# Side-chain replacements in a nanobody against a GntR-family regulator

The target is a GntR-family transcriptional regulator from Eubacteriales, possibly a single domain of it. Its binding site combines the N-terminal tail, several helical surfaces and a loop between helices.

Target sequence: MFHIDNKSSKAIYEQITEQMKYHVLCGNLKPGDAIPSVRKLALDLNITPGTVAKVYQELEREGIIETIRGKGTFIAEKIELKPDEGKLSMVKKDLKSAILELKMMGYSKDDVTSLVKNLYKEMEV

Starting nanobody: QLQLVESGGGLVQAGGSMRLSCAASRNIVLAIVGWHRQAPGKQRELVAKIVFESTYYADSVKGRFTISRDNTKNTVYLQMNSLKVEDTAVYYCAAENFFEPGIYWGQGTQVTVSS

This is the structural model for those sequences.
């Protein structure tokens, strides 16, 4: 999706959050880079400022962005990639659900492993 | 299905300027959008890319080319100044994001720089 998918089961703020995280993880948004204000991004995406504010609050809570009063919002200078047991548990549940669906489509363990390798290549991470 | 349409190519004298446009059929505000080029007999190479206002340029074009975007038009631009004969190539617009497998490519636009 190159835009927000209103037909998706994912909430709009989750879709934006994931894309922002991807840009940071792959290095296209670097520490210290400026990102749009809540109002500007909401206007450009044609969504409410409240939705974007929720995205920025979550990204700031995770230490991915920083708001500097009087200067704007920036990619954090130090982003720590650290384990979170609660988040890992949730991610494992989602991964198990995906594996179940792939098994229903006839994918073997080796097929799933190859798919994951290809996904890493696609994401360049 | 995202469609990308390049325009603005053509013939230009060395030292001249040209602006390429990439019009997207859908909103690309969150996408990574890039310009690539392919000279005859050479591999396609990244020239510039942009996400929000964060930009990257290949060393061969740094200081001469500027990538920019107009979100109201779903359009990304490549301003090419101080053009050299070696800039002659087909220029392609490309877009990617987290949710789409692979890279979406435009059809390309020819840029020819004559001495």
């Amino acid at each position: 999706m190159f835009h927000i998918d209103n037909k998706s089961s994912k909430a709009i703020y989750e879709q934006i959050t994931e894309q922002m995280k991807y840009h940071v993880l792959c290095g296209n948004l670097k520490p210290g880079d400026a990102i749009p204000s809540v109002r500007k991004l909401a206007l450009d995406l044609n969504i409410t400022p409240g939705t974007v504010a929720k995205v920025y609050q979550e990204l700031e809570r995770e230490g991915i962005i920083e708001t500097i009063r009087g200067k704007g919002t920036f990619i954090a200078e130090k982003i720590e990639l650290k384990p979170d047991e609660g988040k890992l548990s949730m991610v494992k549940k989602d991964l198990k659900s995906a594996i179940l669906e792939l098994k229903m489509m006839g994918y073997s363990k080796d097929d799933v492993t190859s798919l994951v390798k290809n996904l890493y290549k696609e994401m360049e991470v | 299905q995202l469609q990308l349409v390049e325009s603005g190519g053509g013939l230009v004298q060395a030292g001249g300027s040209m602006r390429l446009s990439c019009a997207a059929s859908r909103n690309i505000v969150l996408a990574i959008v890039g310009w690539h080029r392919q000279a005859p007999g050479k591999q396609r190479e990244l020239v510039a890319k942009i996400v929000f206002e964060s930009t990257y340029y290949a060393d061969s074009v740094k200081g001469r080319f500027t990538i920019s975007r107009d979100n109201t038009k779903n359009t990304v631009y490549l301003q090419m100044n101080s053009l050299k004969v070696e800039d002659t190539a087909v220029y392609y617009c490309a877009a990617e994001n987290f949710f789409e497998p692979g890279i979406y490519w435009g059809q390309g636009t020819q840029v020819t720089v004559s001495s």

All structures and binding effects described here are computed, and none is measured. Numbering runs sequentially along each chain, without an antibody scheme.

At the start, the binder's CDR1 loop reaches target H23, D44 and L45, CDR2 covers the target loop from N28 to P36, and CDR3 lies against the tail and the helix carrying target E18 and Y22.

## Round 1: R26→T, N27→Y, F52→I, F99→S

Binder R26 touches target H3, and N27 hydrogen-bonds to the backbone of target D44. Binder F52 rests against target M20, L29 and P36, and F99 against target M1, Q15 and E18.

With these replacements, the predicted association seems to deteriorate. The variant has no reliable placement. Losing two aromatic rings may contribute, but no replacement is isolated.

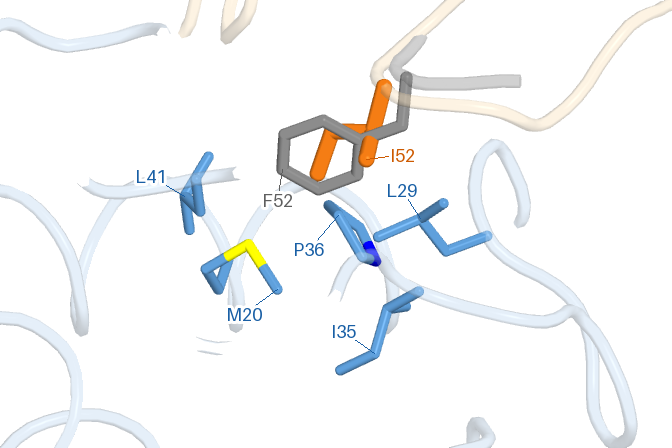
F52→I near target M20, L29, I35 and P36, with the old side chain gray, the new one orange and target residues blue. Throughout, dashed lines are the polar contacts of just the one model drawn; the discussion ignores those that don't recur across predictions.

## Round 2: L30→R, I32→L, F98→W

Binder L30 nestles among target I16, Q19 and L45. Binder I32 meets target H23 and N28, while F98 meets target E18, Y22 and M123.

By the model's reckoning, this variant is a far weaker binder than the start. Its position is uncertain, though burying a charged arginine at a largely hydrophobic spot is a plausible cost.

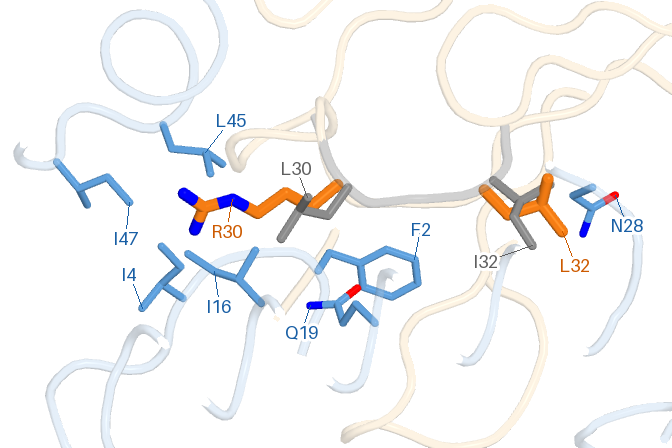
L30→R and I32→L, overlaid on the earlier pose near target I16, Q19, N28 and L45.

## Round 3: I32→T, A95→L, N97→L, F99→Y

Binder I32 and F99 have the contacts already described, and A95 grazes target F2. Binder N97 touches target F2 and Q19 and hydrogen-bonds to the backbone of target M1.

The combination seems to hurt predicted binding badly. No dependable complex emerges to show why.

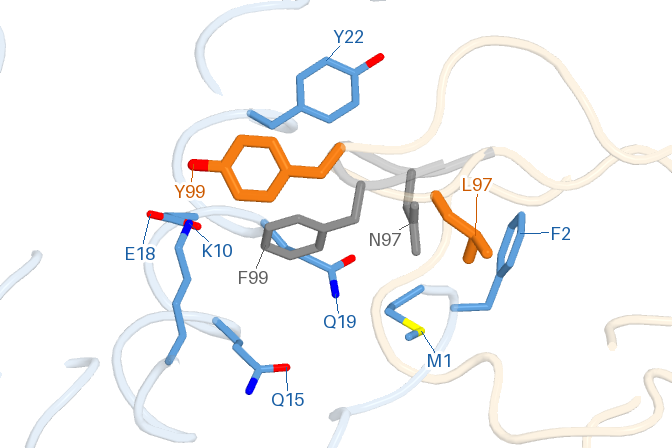
F99→Y and N97→L, overlaid on the earlier pose near target M1, F2, E18 and Q19.

## Round 4: P101→L

Binder P101, in CDR3, makes no lasting contact with the target.

The variant is expected to bind far worse, and it finds no settled position. Proline restricts the backbone, so it may hold CDR3 in a shape that leucine cannot maintain.

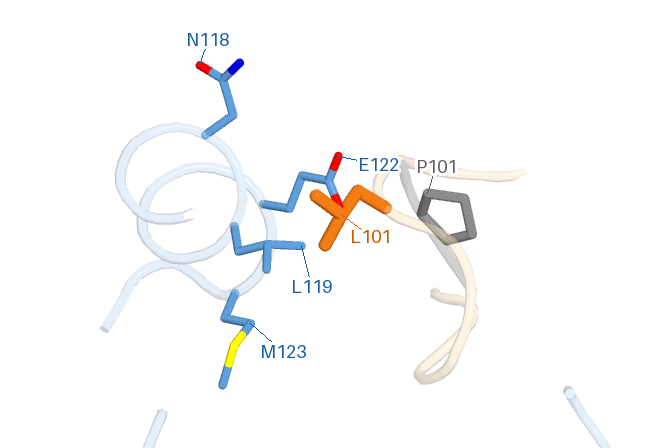
P101→L, overlaid on the earlier pose near target N118, L119, E122 and M123.

## Round 5: S54→L, N97→L, F98→Y, F99→Y

Binder S54 hydrogen-bonds to target D33. Binder N97, F98 and F99 span the target's tail and the helix around E18.

With these replacements, the modelled association deteriorates sharply. The new contacts are unresolved. Leucine cannot supply the side-chain hydrogen bonds of serine or asparagine, which may be part of the cause.

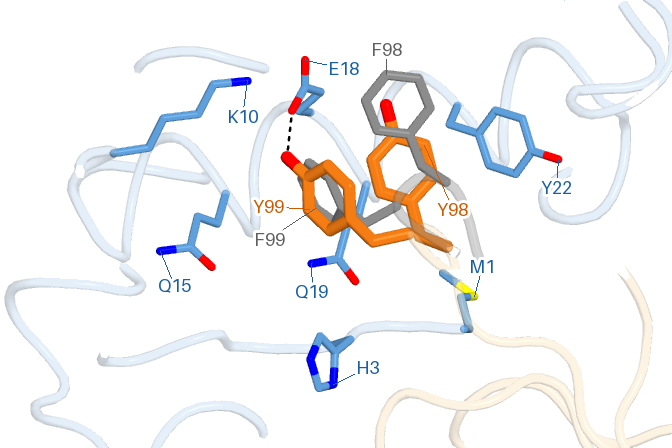
F99→Y and F98→Y near target Q15, E18, Q19 and Y22.

## Round 6: I32→V, E96→W, F99→L

Binder I32 touches target H23 and N28, E96 brushes target F2 and Y22, and F99 lies against target M1, Q15 and E18.

The model rates this variant a stronger binder than the start, and all three replacements carry forward. Binder V32 keeps target N28, W96 leans on target E122, and L99 only skims target Q19. The tryptophan may add useful contact surface, although its share cannot be separated.

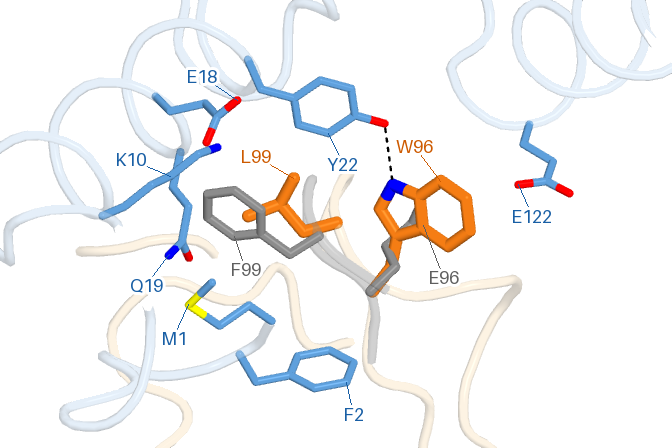
F99→L and E96→W near target F2, Q19, Y22 and E122.

## Round 7: V32→N, K49→L, N97→S, E100→Y

Binder V32 touches target N28, to which binder K49 donates a hydrogen bond. Binder N97 and E100 both meet target F2.

These changes seem to hurt greatly in the prediction, leaving no trustworthy binding geometry. Loss of the lysine's hydrogen bond is one possible reason.

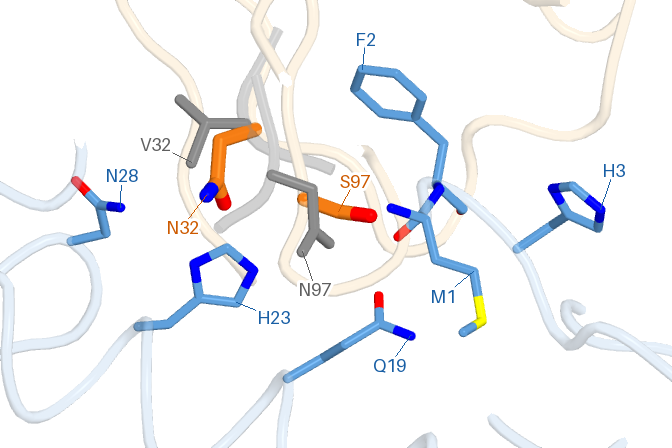
N97→S and V32→N, overlaid on the earlier pose near target F2, H23 and N28.

## Round 8: N27→K, A31→R, F52→W, F98→L

Binder N27 bonds to the backbone of target D44, and A31 sits against target F2. Binder F52 covers target M20, L29 and P36, and F98 covers target Y22 and M123.

The variant is predicted to bind much worse. Its placement is unclear, but arginine and tryptophan may be too bulky for the spaces they inherit.

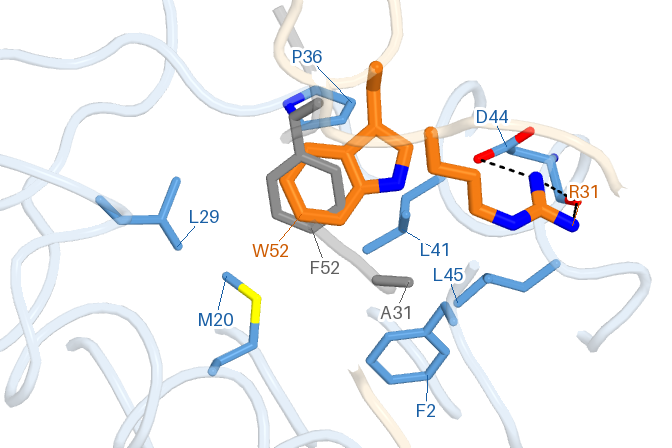
F52→W and A31→R near target F2, M20, L29 and P36.

## Round 9: V32→I, A95→V, N97→Y, L99→Q

Binder V32 meets target N28, N97 meets target F2, and L99 grazes target Q19. Binder A95 has no steady partner.

With these replacements, the computed association deteriorates severely. The nanobody shifts, so that I32 reaches target M1, N28 and V125 and Q99 reaches target H3, while V95 and Y97 make no lasting contact. Binder L2, N27 and V29 lose target F2, D44 and L45, respectively, and the new contacts apparently do not compensate.

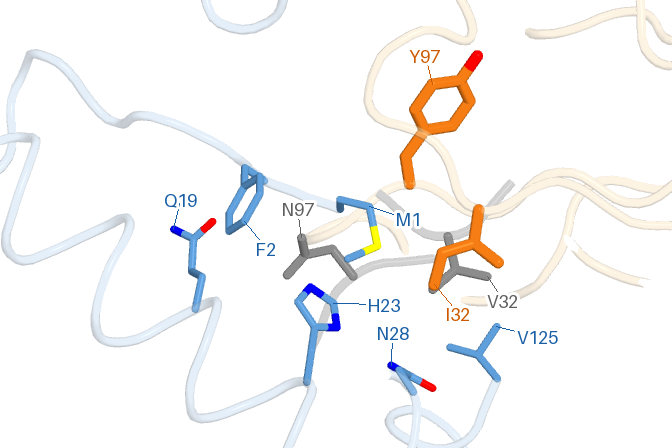
V32→I and N97→Y near target M1, F2, N28 and V125.

## Round 10: V51→Q, F98→W, L99→G, E100→I

Binder V51 touches target H23, N28 and L29. In CDR3, F98 meets target Y22 and M123, L99 skims target Q19, and E100 meets target F2.

By the model's reckoning, this is a weaker binder than the best design so far. Yet Q51 and N97 gain hydrogen bonds to target H23, W98 gains one to target E18, and I100 touches target M1 and F2. The contacts do not explain the loss; glycine's flexibility or the cost of stripping water from polar groups might.

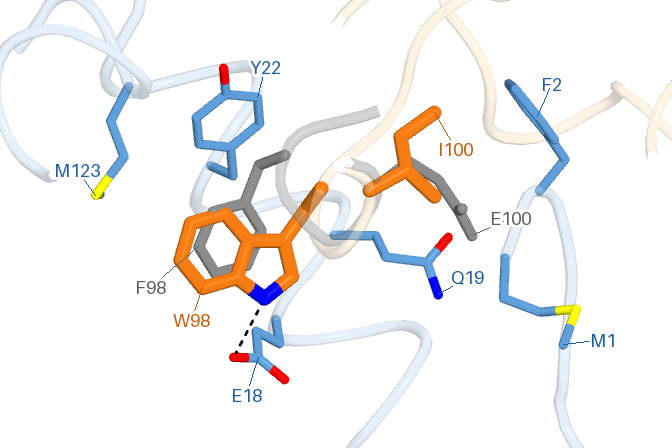
F98→W and E100→I near target M1, F2, E18 and Y22.

## Round 11: N97→T

Binder N97 lies against target F2.

The change seems to hurt predicted binding. The nanobody moves, T97 only brushes target Q19, and binder L2, A31 and Y104 all lose target F2. Asparagine probably helps organize the cluster around that ring in a way branched threonine cannot.

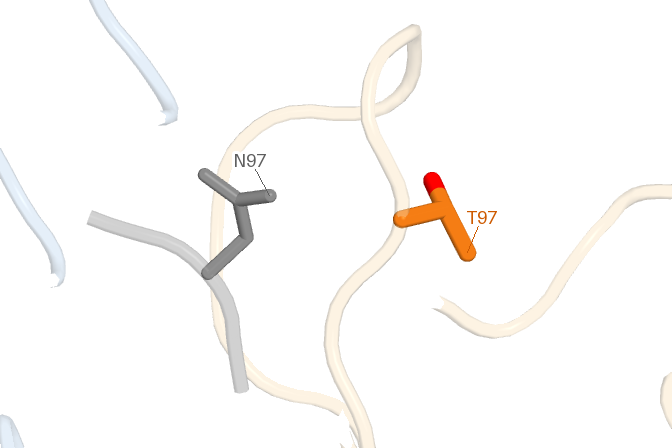
N97→T, with the earlier binder overlaid on the new pose.

## Round 12: N27→D, L30→G, V32→D, G102→D

Binder N27 bonds to the backbone of target D44, and L30 sits among target I16, Q19 and L45. Binder V32 touches target N28, and G102 grazes target E122.

The variant is expected to bind far worse, and it cannot be placed reliably. Plausibly, removing leucine leaves a cavity, while added negative charges repel target D44 and E122.

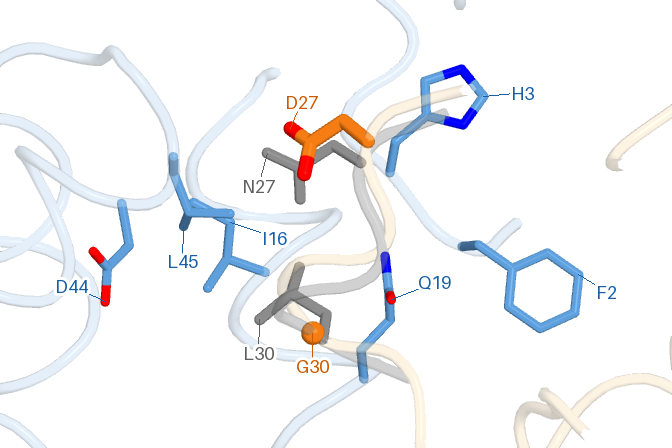
L30→G and N27→D, overlaid on the earlier pose near target I16, Q19, D44 and L45.

## Round 13: V51→L

Binder V51, in CDR2, rests against target H23, N28 and L29.

With V51→L, the predicted association seems to improve, and the replacement is kept. Leucine has the same partners, while binder F52 gains target I35 and binder L30 loses target Q19. The longer hydrophobic side chain may fit more snugly and help seat the neighboring ring.

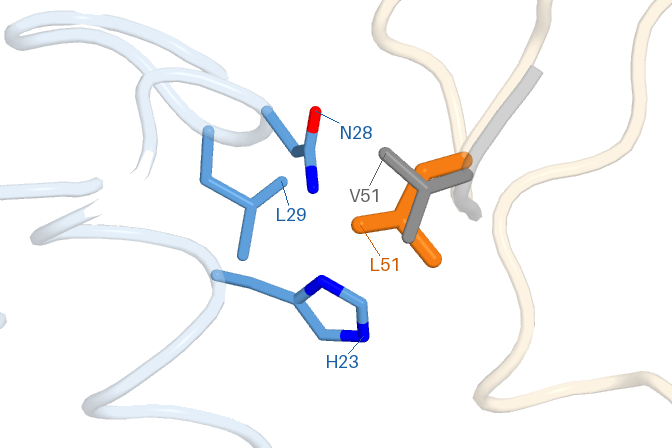
V51→L near target H23, N28 and L29.

## Round 14: L99→F

In the best design so far, binder L99 touches target H3.

The model finds this variant about as good a binder, so leucine stays. Phenylalanine lies against target Q15, E18 and Q19 instead, apparently an even trade of tail contact for helix contact.

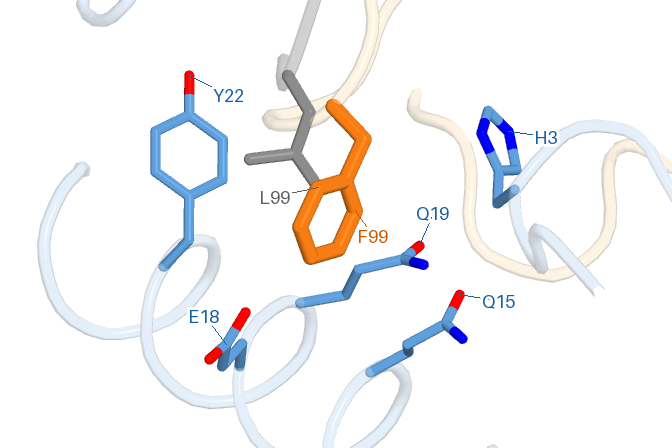
L99→F near target H3, Q15, E18 and Q19.

## Round 15: F98→Y

Binder F98 rests on target Y22.

The change seems to do little to predicted binding and is not kept. Tyrosine retains target Y22, touches target Q19 and hydrogen-bonds to target E18, but binder N27 loses a backbone hydrogen bond with target F2. These effects may cancel.

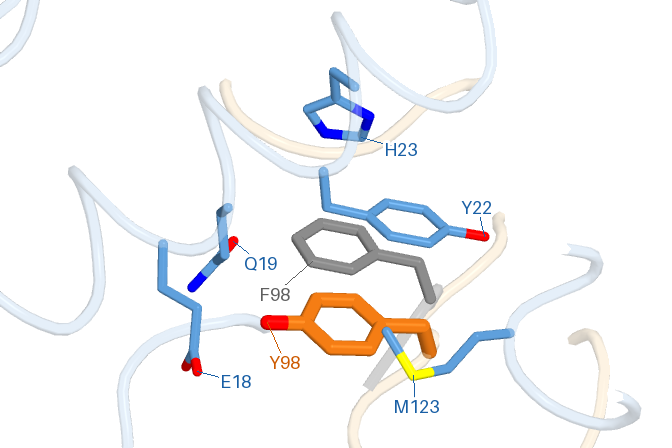
F98→Y near target E18, Q19 and Y22.

## Round 16: F52→Y

Binder F52 occupies a hydrophobic patch formed by target M20, L29, I35 and P36.

The variant is predicted to bind far worse. Tyrosine keeps target L29 and P36 but loses M20 and I35. Its hydroxyl probably cannot be accommodated among these nonpolar side chains, displacing the ring.

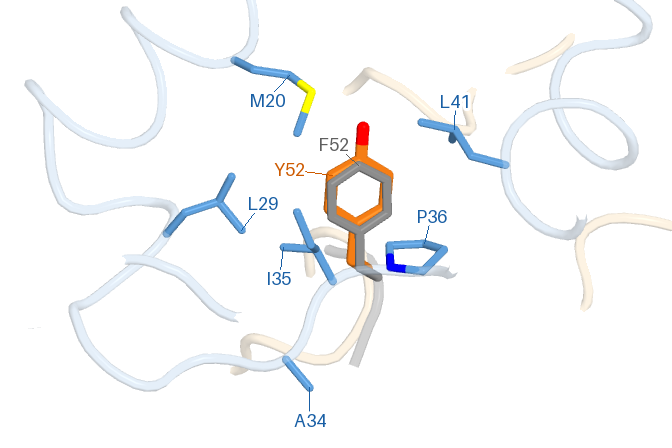
F52→Y near target M20, L29, I35 and P36.

## Round 17: V32→A, T55→V, L99→F, I103→P

Binder V32 touches target N28, and L99 touches target H3. Binder T55 and I103 have no steady partners.

With these replacements, the modelled association seems to improve, and all are kept. Binder A32 still meets target N28, F99 meets target Q19, and F98 regains target E18. Binder V55 and P103 make no lasting contact, though proline may stiffen CDR3. Since L99→F alone is about neutral, the gain probably involves the other replacements.

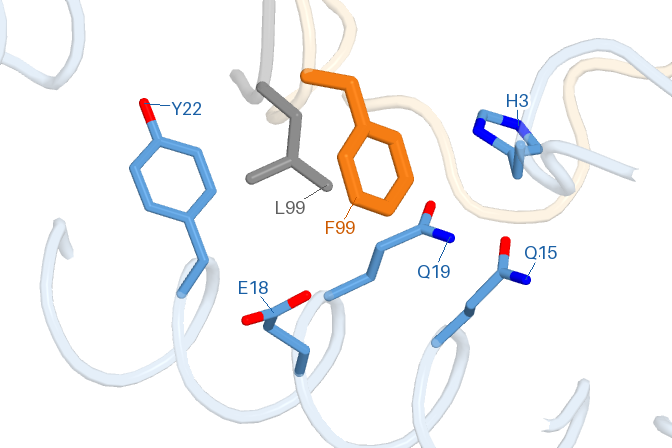
L99→F near target H3, Q15, E18, Q19 and Y22.

## The resulting design

The round 17 variant is the best overall, with a confidently modelled interface and far better predicted binding than the start. Its net replacements are I32→A, V51→L, T55→V, E96→W and I103→P.

Final nanobody: QLQLVESGGGLVQAGGSMRLSCAASRNIVLAAVGWHRQAPGKQRELVAKILFESVYYADSVKGRFTISRDNTKNTVYLQMNSLKVEDTAVYYCAAWNFFEPGPYWGQGTQVTVSS

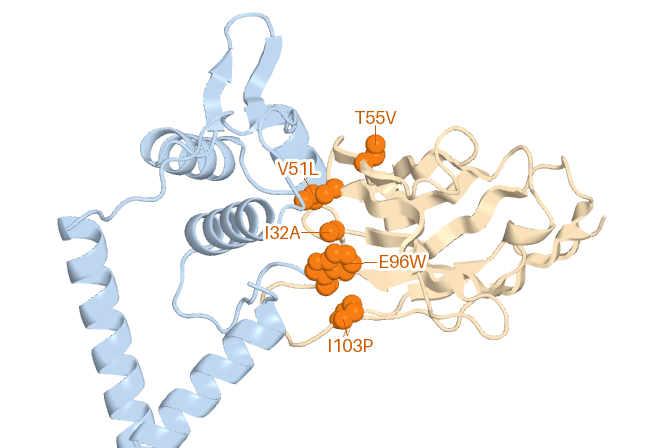
The final complex, with the target pale blue, the binder pale orange and side chains that differ from the start as orange spheres.

## What this target wants from a binder

The predictions favor a closely fitted hydrophobic center: binder F52 against target M20, L29, I35 and P36, leucine over valine at binder position 51, and binder L30 against target I16 and L45. Around it, binder N27 and N71 hydrogen-bond to target D44, K49 to target N28, and S54 to target D33, although these bonds and L30 are never tested individually.

Target F2 is best left enclosed by binder L2, A31, N97 and Y104. On the binder, position 98 accepts phenylalanine or tyrosine, position 99 accepts leucine or phenylalanine, and a small nonpolar side chain suffices at position 32.

The predictions argue most directly against tyrosine at binder position 52, threonine at 97 and leucine in place of P101. Less certainly, since the evidence comes from combined replacements, they also disfavor new charges at CDR1's contact positions.